Nanobody mutations at a basic surface of ETV6

The nanobody covered a largely basic surface of the transcription factor ETV6: a helix studded with arginine, histidine and lysine, flanked by further positive charges and some exposed leucines. All structures and outcomes here were computed rather than measured, so every effect on binding is a prediction.

Target sequence: GSSGSSGCRLLWDYVYQLLSDSRYENFIRWEDKESKIFRIVDPNGLARLWGNHKNRTNMTYEKMSRALRHYYKLNIIRKEPGQRLLFRFMKTPDEIMSGRTDRLEHLESQELSGPSSG

Starting nanobody: DVQLVESGGGLVQPGGSLRLSCAASGRTSSIIAMGWFRQAPGKEREFVVAIDTDGYTNDAVSLEGRFTISRDNAKNTVYLQINSLRPEDTAVYYCASETFDPSDIDDDDPGYDYWGQGTLVTVSS

Backbone model:
Amino acid sequence: GSSGSSGCRLLWDYVYQLLSDSRYENFIRWEDKESKIFRIVDPNGLARLWGNHKNRTNMTYEKMSRALRHYYKLNIIRKEPGQRLLFRFMKTPDEIMSGRTDRLEHLESQELSGPSSG
Amino acid sequence: DVQLVESGGGLVQPGGSLRLSCAASGRTSSIIAMGWFRQAPGKEREFVVAIDTDGYTNDAVSLEGRFTISRDNAKNTVYLQINSLRPEDTAVYYCASETFDPSDIDDDDPGYDYWGQGTLVTVSS
């Protein structure tokens, strides 16, 4: 599909988008919006929605979990302890984008100072 | 780079159990998860179970909890315990590791970066 959600290239962005739309509450929903705690209600259904959004036919929740683990390392999302499929956003969209910009600048600095003159 | 070596495959009867091992070496500090996949003849490789560095596990729902992953941090080794084996579990089982690379700015579909050679599990009557 060529839906109006074409601006959500990354999973975290898509998740924020779905959380803001009550049509999808049976797939994913805020449990405590003030604390940014959300629950994945139907992980297989959510993976199907994400796959359709990316035009990918074999998306599974396990594949989404790989992206989530990167988000744990980037402090974008964490799992809530002792609870199945319960997560917390650790950053707002603006903070995530700001961190992305900082990493790009850092990588560009490393590339300029690398051994490319050899 | 990470090297993965599986062991423990073999022939078992239905209803039996088997324990597979996967030893990791090399740049193991970059590993954020290790997991098991399997590939039956004529089928695509499918996810079985994974464990992350915090000990959280994620298993394929269709396998009904018969597959349990565990980790021995001292040996950089993960294990796959397979219980109540069925003929449809016959497959080559692969160990894989997921590593974190901070240069992956826009990776929205990360993969398992390193794979073992596979070990064959055959379930027959």

Residues are numbered sequentially along each chain, without an antibody numbering scheme. At the start, the nanobody's CDR3 loop made most of the contacts. Its E98, F100, P110 and Y112 lay along the target helix that carries R66, R69 and H70, while its D106, D108 and D109 paired with target R100, K54 and R56, respectively. Each trial mutated the best design so far and was compared with it.

Trial 1. D52E/D106N ranked lower than the starting design and was dropped. In CDR2, D52 had scarcely reached the target, whereas the longer glutamate formed salt bridges with target R69 and K79. In CDR3, however, neutral N106 gave up the salt bridge to target R100. The pose also shifted, and binder E98 lost its hydrogen bond to target H70. These losses may have outweighed the new charge pairs.

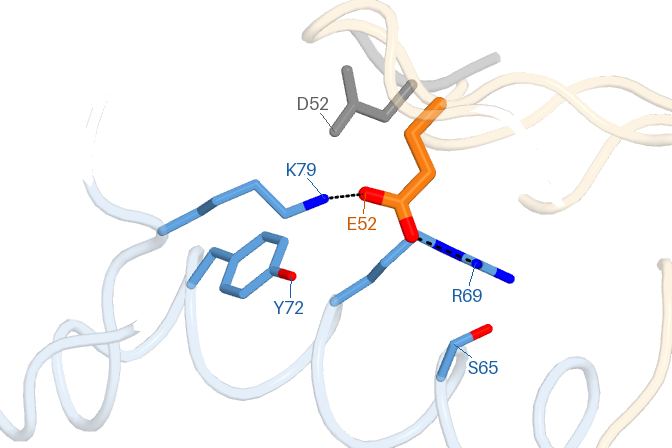
D52E near target S65, R69, Y72 and K79, with the old side chain gray, the new one orange and target residues blue. Only one of the repeated predictions is pictured each time, with dashes for its possible hydrogen bonds; a bond that most other predictions lack is treated as absent in the text.

Trial 2. D52E/D104Y ranked higher and became the best design so far. E52 again bridged target R69 and K79. In CDR3, D104 had made no lasting contact, but tyrosine settled against target H70, a natural partner for an aromatic ring. The backbone of binder D101 also gained a hydrogen bond to H70. Either mutation, or both, could have helped.

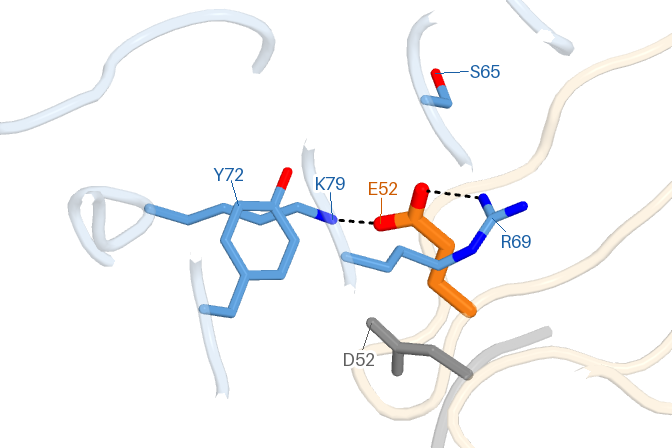
D52E with target S65, R69, Y72 and K79.

Trial 3. E52M/D109E/P110Q ranked far lower, and no reliable pose emerged. Previously, E52 had held its two salt bridges, D109 had paired with target R56, and P110 had rested against target R66, A67 and H70. Losing a charge and a compact, rigid proline plausibly hurt, although the three effects could not be separated.

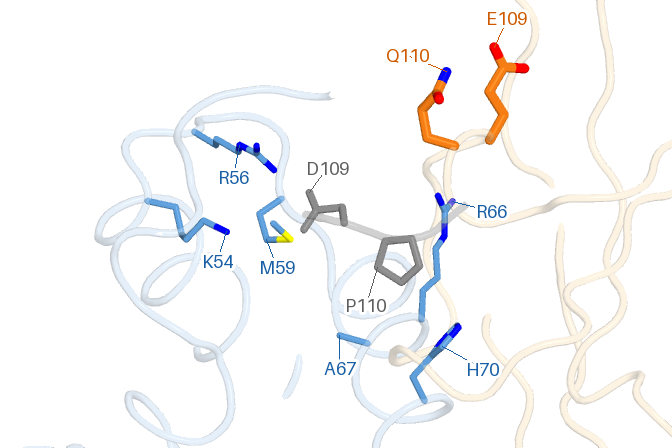
P110Q and D109E, laid onto the earlier pose, near target R56, R66, A67 and H70.

Trial 4. With E98N/Y104K, the design ranked lower. E98 in CDR3 had touched target R66, formed a salt bridge with R69 and hydrogen-bonded to H70; the shorter, neutral asparagine managed only a hydrogen bond to R69. K104 lost the tyrosine's contact with H70, and its positive charge probably suited this basic surface poorly.

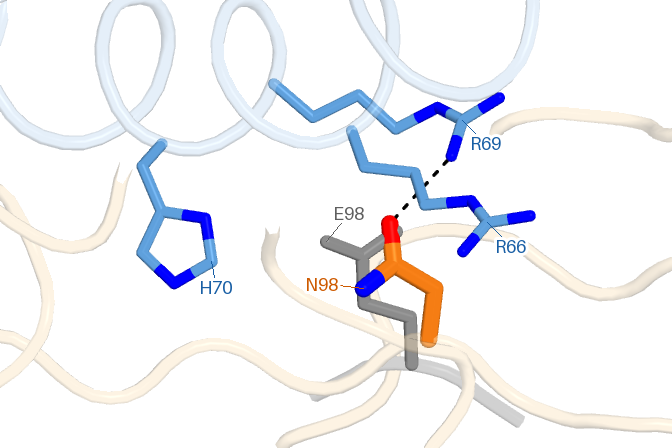
E98N beside target R66, R69 and H70.

Trial 5. E52D/S103Q/D106I ranked much lower and could not be placed with confidence. In the best design so far, S103 and D106 in CDR3 only grazed target L107 and L10, respectively. Shortening E52, which reached both target R69 and K79, was therefore a likely cause, though the bulkier CDR3 side chains might also have disturbed the loop.

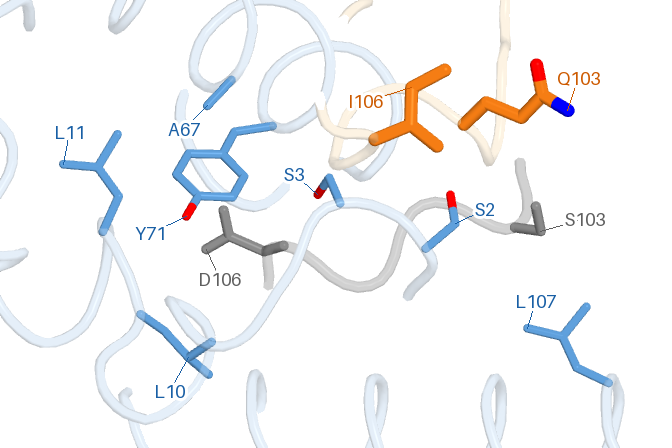
D106I and S103Q, laid onto the earlier pose, near target L10, L11, A67, Y71 and L107.

Trial 6. I32F/S103D also ranked far lower, without a dependable pose. I32 in CDR1 had nestled against target R69, H70 and K73, where a phenylalanine ring may have been too large. S103 had hardly touched the target, but a new charge there could have altered CDR3.

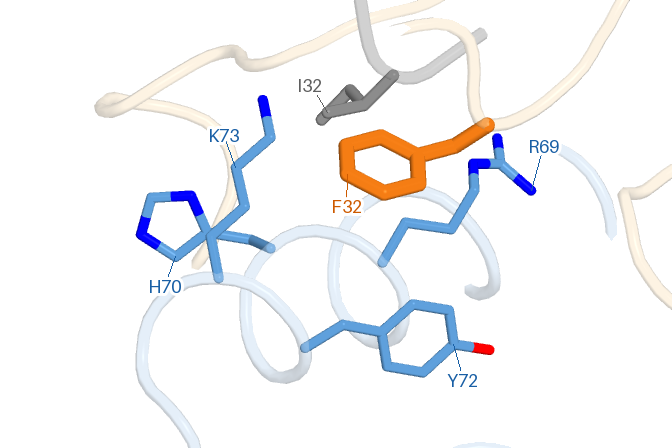
I32F beside target R69, H70, Y72 and K73.

Trial 7. The pair Y56N/Y112S ranked far lower, and the model found no convincing placement. Y56 in CDR2 had leaned on target R84, while Y112 in CDR3 had lain against target R66 and hydrogen-bonded to E62. Tyrosine offers arginine a broad ring to rest on, which neither small polar replacement could supply.

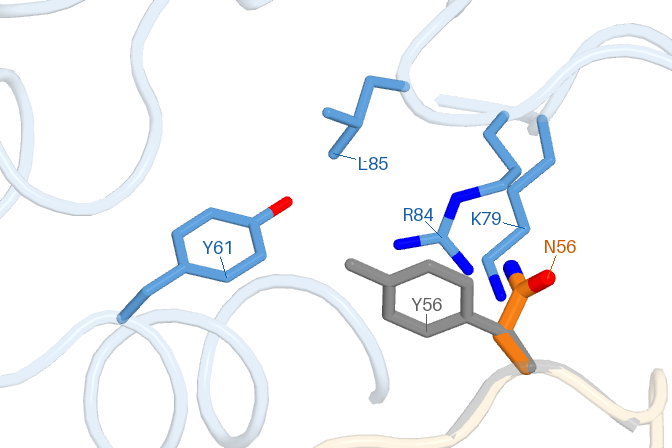
Y56N, laid onto the earlier pose, near target Y61, K79, R84 and L85.

Trial 8. D54Q/D107Q ranked much lower. D54 in CDR2 had formed a salt bridge with target K79, whereas glutamine made no stable contact. Position 107 in CDR3 merely brushed target L10 before and after. Binder F100 also lost contact with target H70. The broken salt bridge and the removal of two negative charges facing a basic target offered a likely explanation.

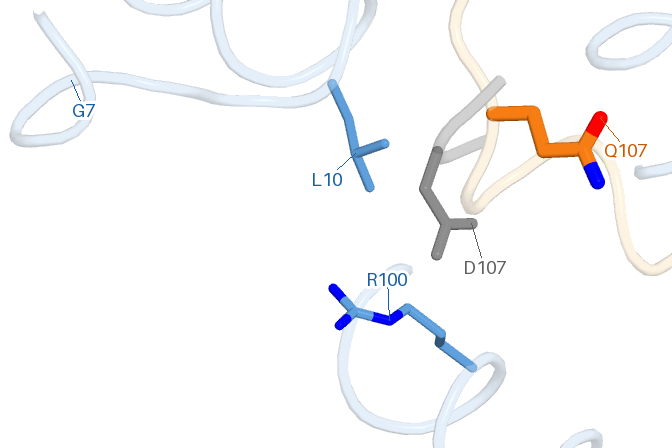
D107Q near target G7, L10 and R100.

Trial 9. E52D/Y56M/I105V ranked far lower. D52 kept the salt bridge to target K79 but lost the one to R69. M56 touched K79 instead of R84, and the smaller V105 in CDR3 lost isoleucine's contact with target R100. The pose moved, breaking the binder's D54 salt bridge and E98 hydrogen bond. The new contacts made elsewhere apparently did not compensate.

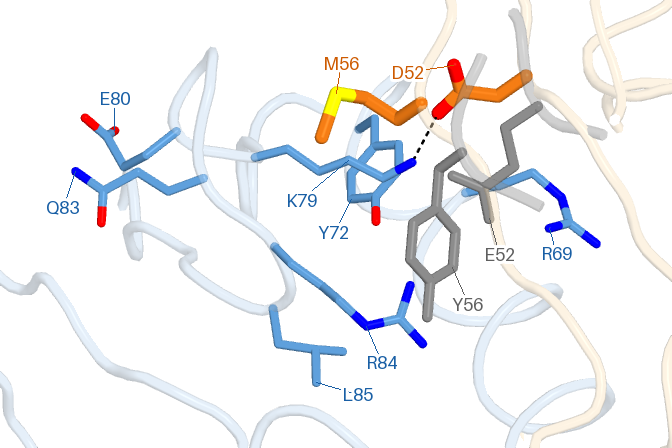
E52D and Y56M near target R69, Y72, K79, R84 and L85.

Trial 10. N58I/I105L/D106N ranked higher, and all three mutations were carried forward. I58 in CDR2 touched target E62, and L105 touched target R100, as their predecessors had. The clearest change came at 106: aspartate had only skimmed target L10, but asparagine hydrogen-bonded to R100 and rested against L104. Binder D108 also gained contact with target L10. D106N had been part of the lower-ranked design in trial 1, so its value may have depended on its neighbours.

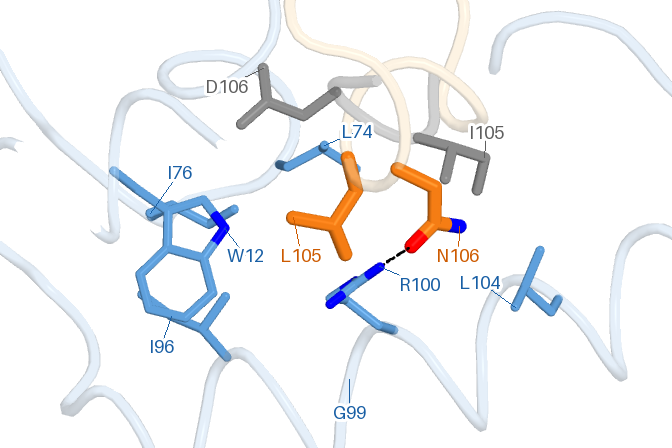
I105L and D106N near target W12, L74, I96, R100 and L104.

Trial 11. I58V/T99D/L105F ranked lower than this new best design so far. V58 still met target E62, and position 99 in CDR3 remained barely in touch with target H70. F105 kept target R100 and added L107, but binder N106 lost its hydrogen bond and D108 left target L10. The larger ring may have displaced this stretch of the loop, despite gains elsewhere.

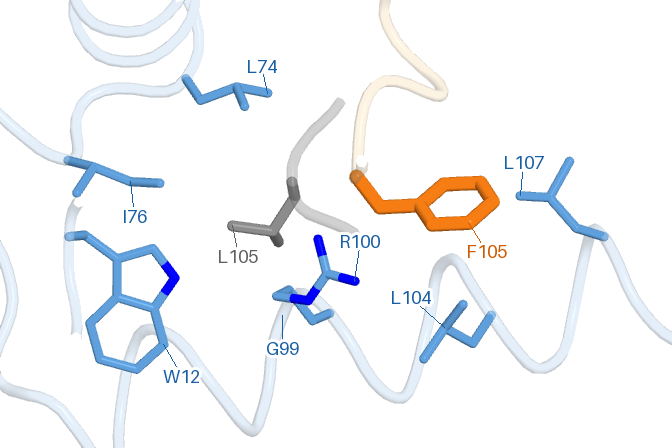
L105F near target W12, L74, R100, L104 and L107.

Trial 12. E52A/Y104D/P110E ranked far lower, with no trustworthy pose. Alanine could not form the salt bridges of E52, aspartate removed the ring beside target H70, and glutamate replaced the proline fitted against target R66, A67 and H70. Extra negative charge was evidently not enough, even on this basic surface.

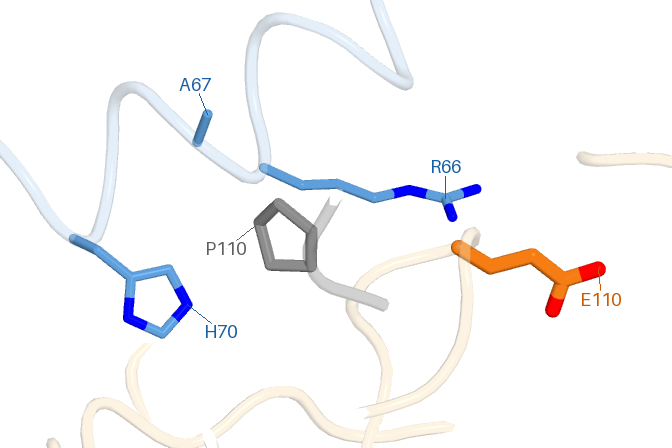
P110E, laid onto the earlier pose, beside target R66, A67 and H70.

Trial 13. E98W/D101Y/D109Y ranked much lower, and its placement was uncertain. E98 and D109 had formed salt bridges with target R69 and R56, and the D101 backbone had bonded to target H70. Three large aromatics could not reproduce those charge pairs and may have crowded CDR3.

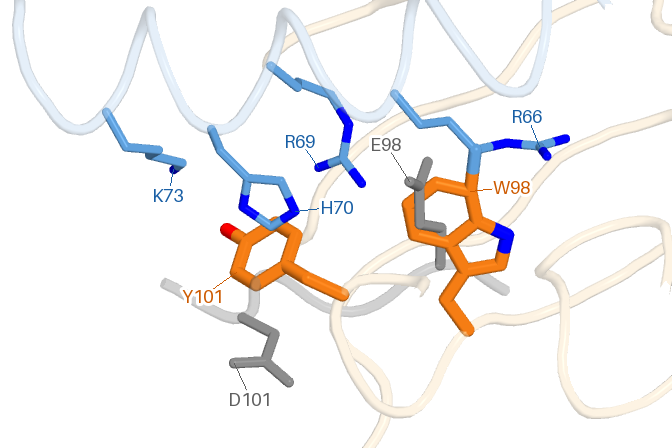
E98W and D101Y near target R66, R69, H70 and K73.

Trial 14. For E52D/T57I/L105P, the design ranked far lower and had no reliable pose. T57 in CDR2 had made no consistent contact. The likelier causes were the shortened reach toward target R69 and K79, and a proline constraining the backbone where L105 had met target R100.

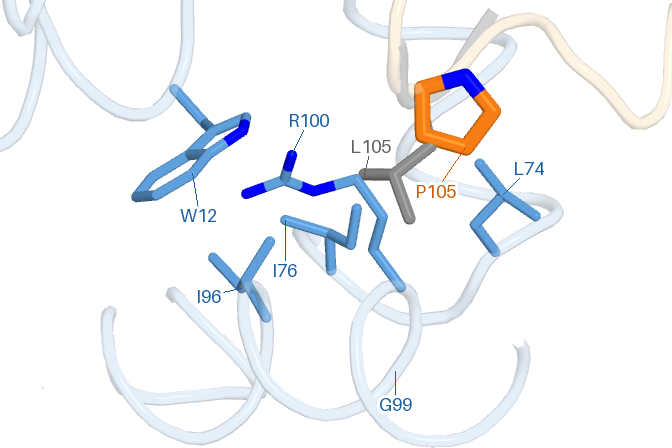
L105P near target W12, L74, I76, I96 and R100.

Trial 15. I58V/Y112D ranked far lower. V58 touched target Y61 instead of E62. Y112 had lain against target R66 and hydrogen-bonded to R69, but aspartate held neither. Binder E98 and D113 gained salt bridges to R66, yet E98 lost its bond to H70, and P110 lost target A67 and H70. Since I58V had accompanied a milder drop in trial 11, the missing tyrosine was the stronger suspect.

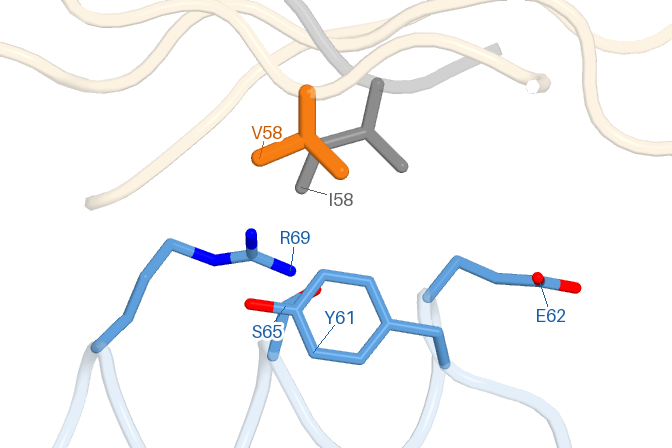
I58V near target Y61, E62, S65 and R69.

Trial 16. F100H/P102Q/L105F, all in CDR3, ranked much lower. F100 had covered target H70, K73 and L74, while the more polar histidine barely reached K73. Q102 lost proline's faint contacts with target L74 and R103, and F105 no longer held R100. The pose shifted, pulling binder I32 off H70 and K73, which suggested that the original loop had helped seat the whole nanobody.

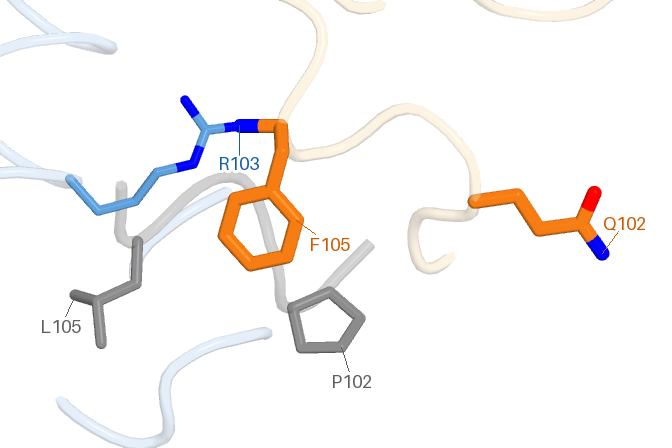
L105F and P102Q near target R103, with the old binder laid onto the new pose.

The best design overall came from trial 10 and carried D52E/N58I/D104Y/I105L/D106N. It ranked far higher than the start, with a moderately confident predicted interface.

Final nanobody: DVQLVESGGGLVQPGGSLRLSCAASGRTSSIIAMGWFRQAPGKEREFVVAIETDGYTIDAVSLEGRFTISRDNAKNTVYLQINSLRPEDTAVYYCASETFDPSYLNDDDPGYDYWGQGTLVTVSS

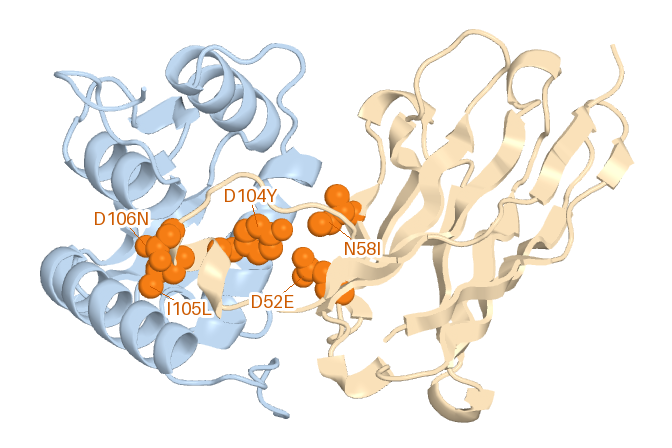
The final complex, with the target pale blue, the binder pale orange and the side chains that differ from the start as orange spheres.

Because mutations always came in groups, the preferences at single positions remain inferences. The predictions favored acids placed to reach particular target charges: binder E52 for R69 and K79, D54 for K79, E98 for R69, D108 for K54 and D109 for R56. Along the central target helix, they favored close nonpolar and aromatic contacts from binder I32, F100, Y104, P110 and Y112. At the edges, they favored binder Y56 against target R84, I58 against E62, and L105 with N106 around R100.

The predictions argued against shortening or neutralizing the paired acids, exchanging the contacting aromatics or P110 for polar side chains, and putting phenylalanine at binder positions 32 or 105. They favored negative charge where it could meet a partner, with rings and compact nonpolar side chains covering the helix in between.